# Binder substitutions against a Gfo/Idh/MocA-like oxidoreductase domain

The target is a bacterial Gfo/Idh/MocA-like oxidoreductase N-terminal domain-containing protein.

Target sequence: MKVGLIGAGLQARRRARTLNGAELAMIAAANWDEAKLLADEVGCEATANWEEVVERADVEVVIVCTPPHLHAPISIAAMRAGKHVLCEKPLARVPEEAEEIVDVARETKMKLKCGFNLRHHRAIRQAREWLEQGAIGDLGFIR

Starting minibinder: QQLFLVILTHGGDTAPFLVTESQIKRAVVAWNQYTLEADDDDDDFDVELDFDEPFTVTFTFSSDDDDDDDAARRFFELLRRRIRDLARQ

All structures and binding effects here are computed predictions, not experimental findings.

## Round 1: N32->L/F51->Y

Q: Following N32->L/F51->Y, how does predicted binding compare with the starting design, our current lead?

A: It is worse. Binder N32, in the first helix, hydrogen-bonds to the backbone of target L91 and A92, which leucine's side chain cannot do. The binder's loop residue F51 rests against target V102, A105 and R106. The variant has no reliable placement, and neither substitution can be blamed alone.

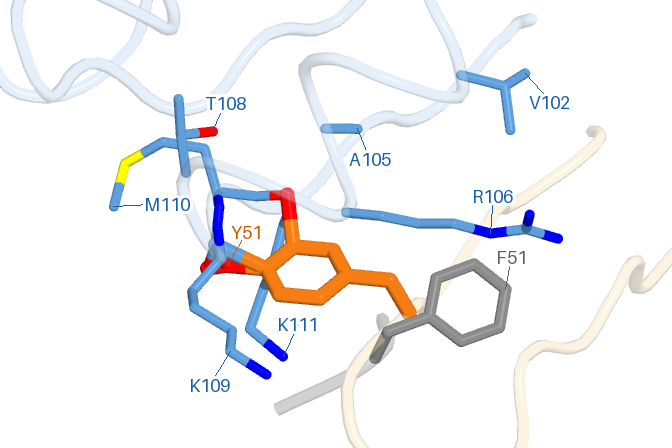
F51->Y near target V102, A105 and R106, with the old side chain gray, the new orange and target residues blue. In every panel, a dashed line is a polar contact in that particular model; a bond that most other predictions lack is treated as absent in the text.

## Round 2: F4->W/V29->D

Q: Is F4->W/V29->D tolerated without loss of predicted affinity?

A: No, predicted affinity falls. Binder F4, on the first strand, lies against target R106, while the helical V29 touches target P95 and E99. The new arrangement is uncertain, but aspartate may be repelled by E99, and tryptophan may be too bulky.

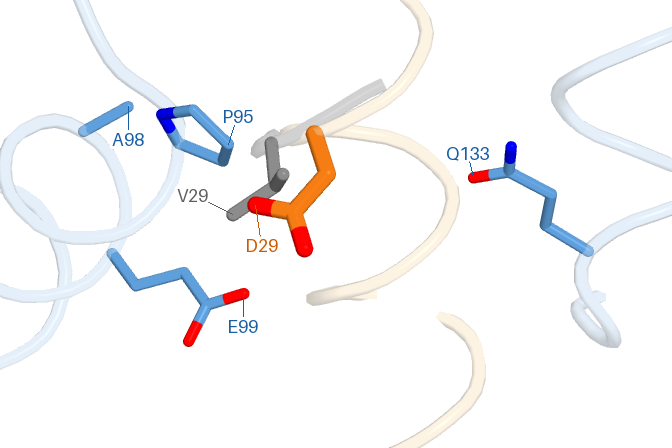
V29->D near target P95, A98 and E99.

## Round 3: D50->P

Q: Would you expect D50->P to bind better or worse than the current lead?

A: Worse, by prediction. Binder D50 forms a salt bridge with target K111, on a strand that pairs with the target's backbone. Proline removes the charge and may distort that strand, though the modelled complex is too uncertain to tell.

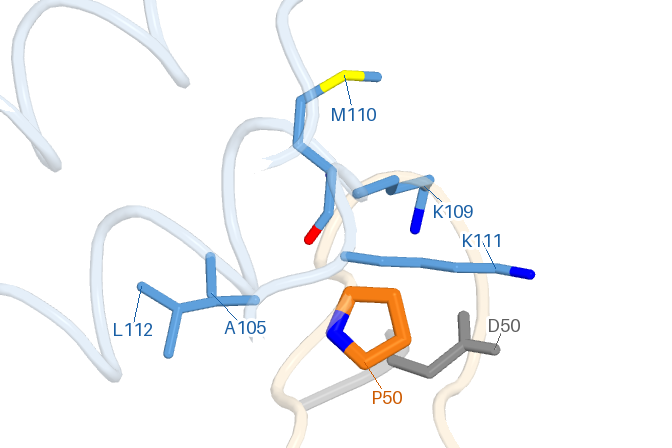
D50->P near target K111 and L112, with the variant laid onto the earlier pose.

## Round 4: N32->H

Q: How does N32->H compare with the current lead in modelled binding?

A: It is predicted to bind worse, with no dependable placement. Both replacements of binder N32 have now fared poorly, this one unaccompanied. Its compact amide probably suits the backbone of target L91 and A92 better than leucine or a ring.

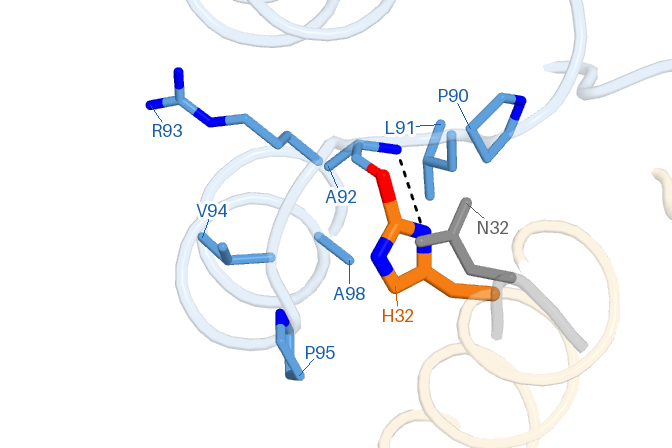
N32->H beside target L91 and A92.

## Round 5: D40->N/D42->E

Q: Does predicted affinity survive D40->N/D42->E?

A: Yes, about unchanged, so the lead stays. These binder loop residues only graze the target, D40 at K89 and D42 at N117 and H120. The binder shifts, N40 makes a backbone hydrogen bond to target K89, and E42 finds no lasting partner. These positions seem to contribute little.

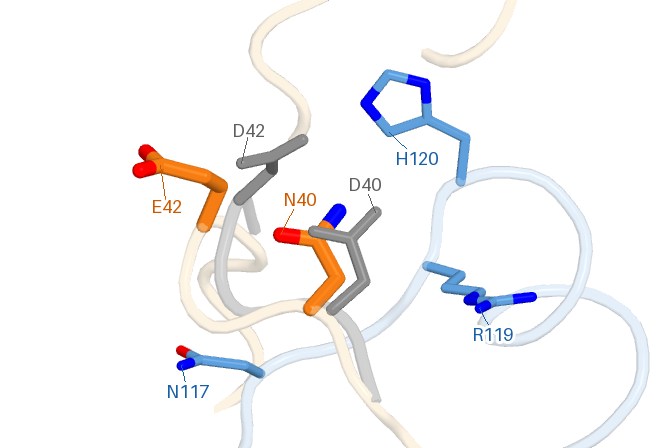
D40->N/D42->E near target N117, R119 and H120.

## Round 6: L49->N

Q: Suppose you could order L49->N: should it bind better or worse than the current lead?

A: Worse; predicted binding drops. Binder L49 pairs its backbone with target L112 and nestles its side chain against target V102, A105 and L112. Polar asparagine probably suits this greasy patch poorly, and no trustworthy docking emerges.

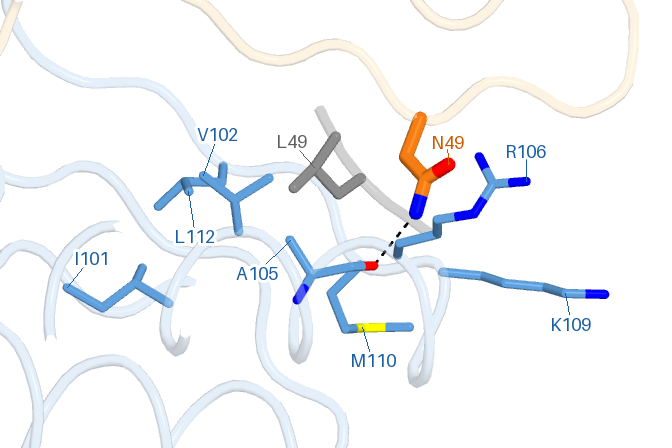
L49->N among target V102, A105 and L112.

## Round 7: F51->R

Q: After F51->R, how does predicted binding compare with the current lead?

A: It is worse. The binder gives up the ring lying against target V102, A105 and R106. Its new position is unresolved, but arginine would plausibly clash in charge with target R106 and K109.

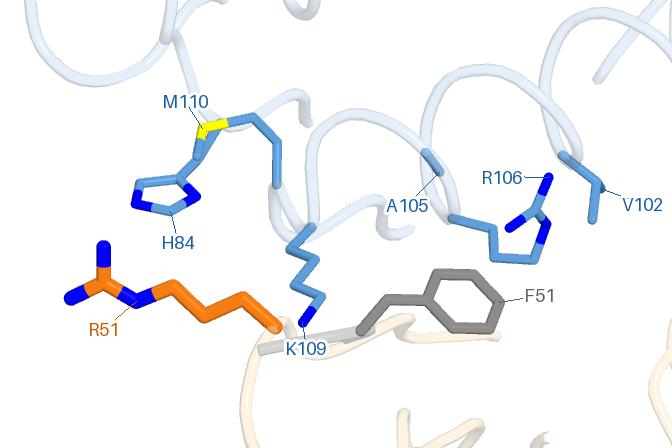
F51->R near target V102, R106 and K109.

## Round 8: F45->P

Q: Is F45->P tolerated in the predictions?

A: Yes, with predicted affinity about level, and the lead stays. Binder F45, on the third strand, touches target L118. With proline the binder shifts: P45 and D44 make backbone hydrogen bonds to target K89, and binder W31 meets target K89 and L91. These gains may offset the lost ring.

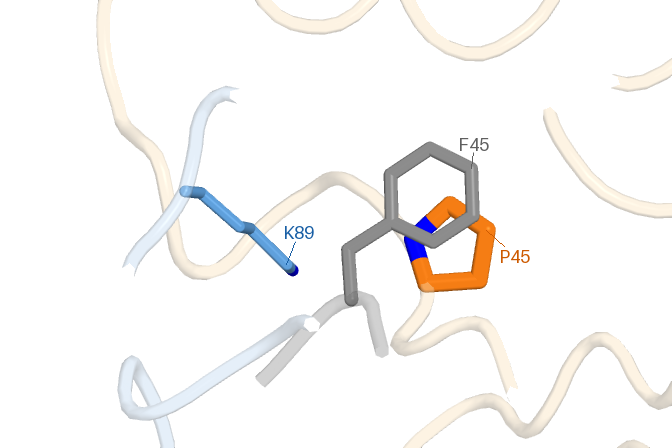
F45->P near target K89, with the old binder laid onto the new pose.

## Round 9: W31->M/A71->Y

Q: Is W31->M/A71->Y expected to bind better or worse than the current lead?

A: Neither; it is about the same and is not kept. As the binder shifts, its helical position 31 trades target C114 and G115 for F116. Y71, in its second helix, reaches target H120 and I124, where alanine had no steady partner. Losses at target A92 and A105 may cancel the gains.

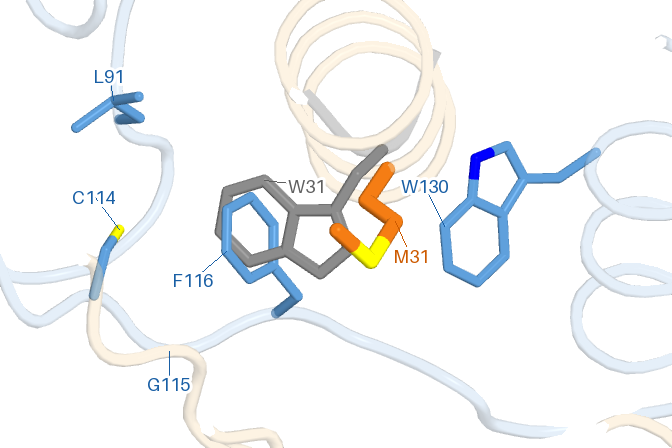
W31->M near target C114, G115 and F116.

## Round 10: E21->L/V47->L

Q: Following E21->L/V47->L, how does modelled binding compare with the current lead?

A: It is predicted to be far better, making this the current lead. Binder E21, in the first helix, forms a salt bridge with target R106 but sits near the like-charged D103. Leucine still lies against R106 and may help by removing that repulsion. On the binder's strand, L47 keeps valine's backbone hydrogen bond to target C114. The binder also shifts, and neither substitution can claim the gain alone.

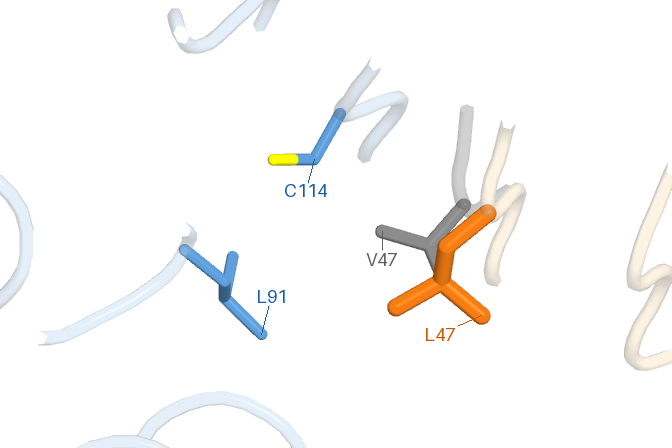
V47->L near target L91 and C114, with the old binder laid onto the new pose.

## Round 11: F51->H

Q: Can the current lead take F51->H without losing predicted affinity?

A: Yes, predicted affinity even improves, and the variant becomes the current lead. The binder shifts so that H51 meets target K109, while binder F55 takes over the contacts with target V102, A105 and R106. The smaller ring may make room for F55.

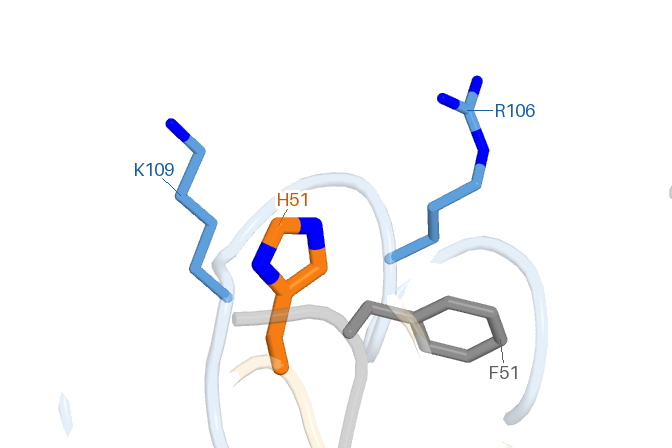
F51->H near target R106 and K109, with the old binder laid onto the new pose.

## Round 12: L36->M

Q: If you ordered L36->M, would you expect better or worse binding than the current lead?

A: Better; predicted binding improves, and the substitution is kept. Binder L36, in the first helix, touches only target P90. Methionine also reaches target R93, perhaps because it is longer and more flexible.

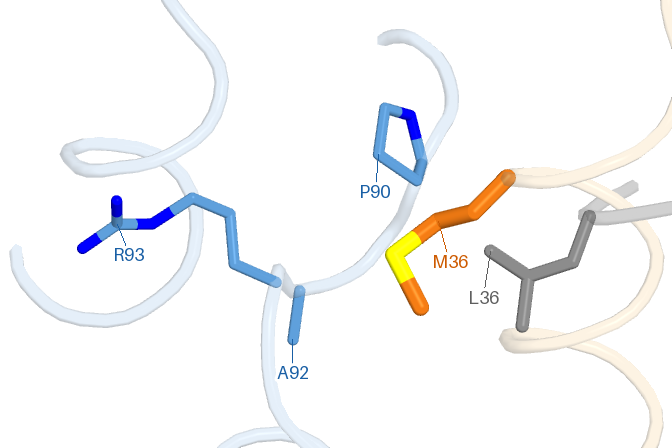
L36->M near target P90, A92 and R93.

## Round 13: H51->Y

Q: How does H51->Y compare with the current lead in predicted binding?

A: It is far worse, so histidine stays. Binder H51 now touches both target R106 and K109, whereas tyrosine keeps only K109 as the binder shifts. With phenylalanine and arginine also losing their comparisons, this position seems to prefer a compact ring.

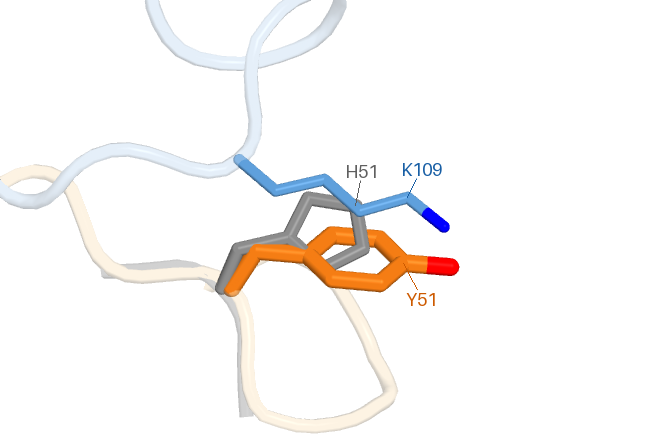
H51->Y near target K109, with the old binder laid onto the new pose.

## Round 14: F45->L

Q: Is F45->L tolerated without loss of predicted affinity?

A: No, predicted affinity drops. Binder F45 has no steady target partner in the current lead, and leucine merely brushes target C114 and G115. Neighboring binder D44 loses its salt bridge to target R122, so the cost may be indirect. Proline's tolerance here came in an earlier design.

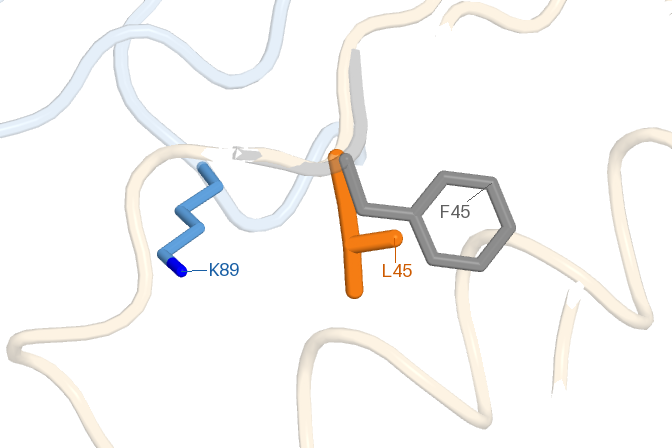
F45->L near target K89.

## Round 15: P16->T/A87->Q

Q: Should P16->T/A87->Q bind better or worse than the current lead?

A: Better, by prediction, and both substitutions are kept. These binder positions, in the second strand and second helix, have no steady target contact before or after. Binder N32 and L47 gain contact with target L91, while M36 loses target R93 and D50 loses its salt bridge to target K111. The contacts do not clearly explain the gain.

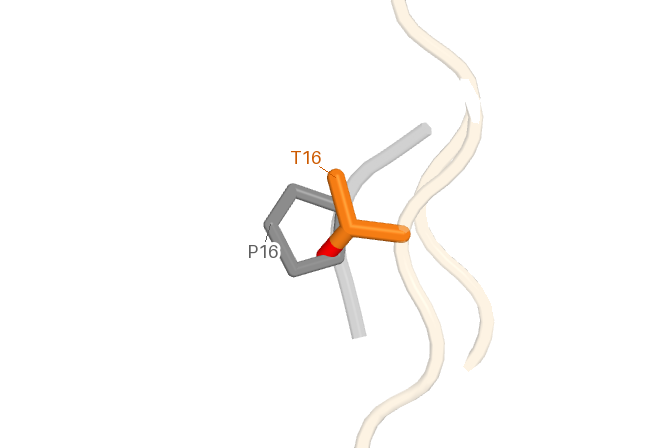
P16->T, with no target residue close enough to draw.

## Round 16: D41->N

Q: After D41->N, how does modelled binding compare with the current lead?

A: It is comparable, so the lead stays. The binder's loop residue D41 forms a salt bridge with target R119, while asparagine holds no lasting contact. That charge pair appears dispensable.

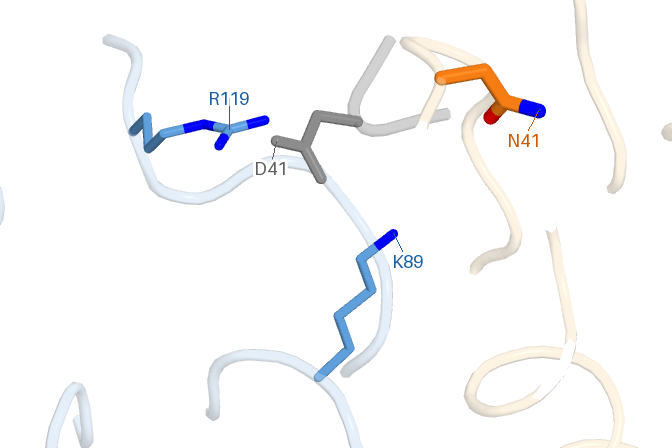
D41->N near target K89 and R119.

## Round 17: L21->H/V29->G

Q: Does predicted affinity hold with L21->H/V29->G?

A: No, it falls, and the lead stays. Binder H21 keeps leucine's contact with target R106 and adds hydrogen bonds to target D103 and R106. However, binder G29 only skims target P95 and A98, where valine sat against P95 and E99, and binder N32 and L47 lose target L91. Glycine may loosen the helix, though neither substitution is isolated.

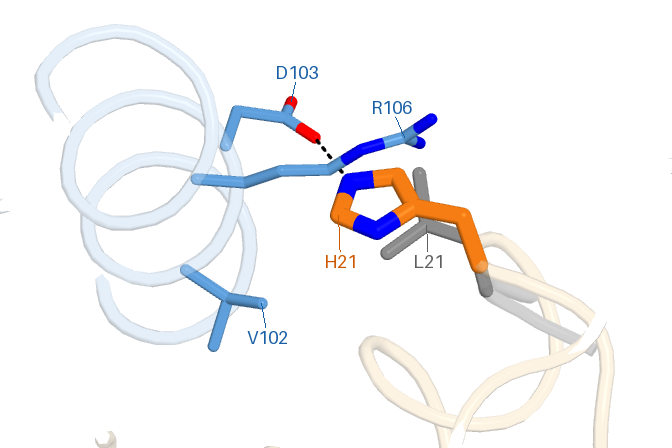
L21->H near target V102, D103 and R106.

## The resulting design

The best design carries P16->T/E21->L/L36->M/V47->L/F51->H/A87->Q. It is predicted to bind far better than the start, with a confidently modelled interface.

Final sequence: QQLFLVILTHGGDTATFLVTLSQIKRAVVAWNQYTMEADDDDDDFDLELDHDEPFTVTFTFSSDDDDDDDAARRFFELLRRRIRDLQRQ

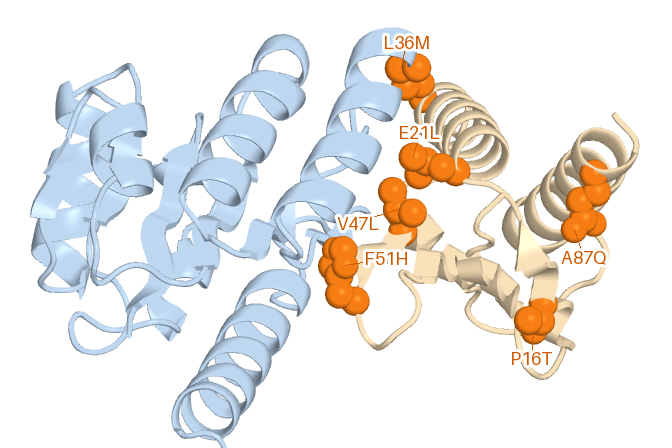
The final complex, with the target pale blue, the binder pale orange and changed side chains as orange spheres.

## What this target wants

The predictions favor a binder strand paired with the backbone of target L112 and C114, with hydrophobic binder L49 against target V102, A105 and L112. Alongside it, the binder's helix should present N32 to the backbone of target L91 and A92, and flexible M36 near target P90. Near target R106 and K109, they favor compact histidine at binder 51, with binder F55 covering target V102. Leucines at binder 21 and 47 are favored as a pair, and valine at 29 is supported only by paired substitutions.

The predictions argue against asparagine at binder 49, proline at 50, tyrosine or arginine at 51, histidine at 32 and leucine at 45. Added hydrogen bonds do not guarantee better predicted binding, and the charges at binder 40 and 41 seem to matter little.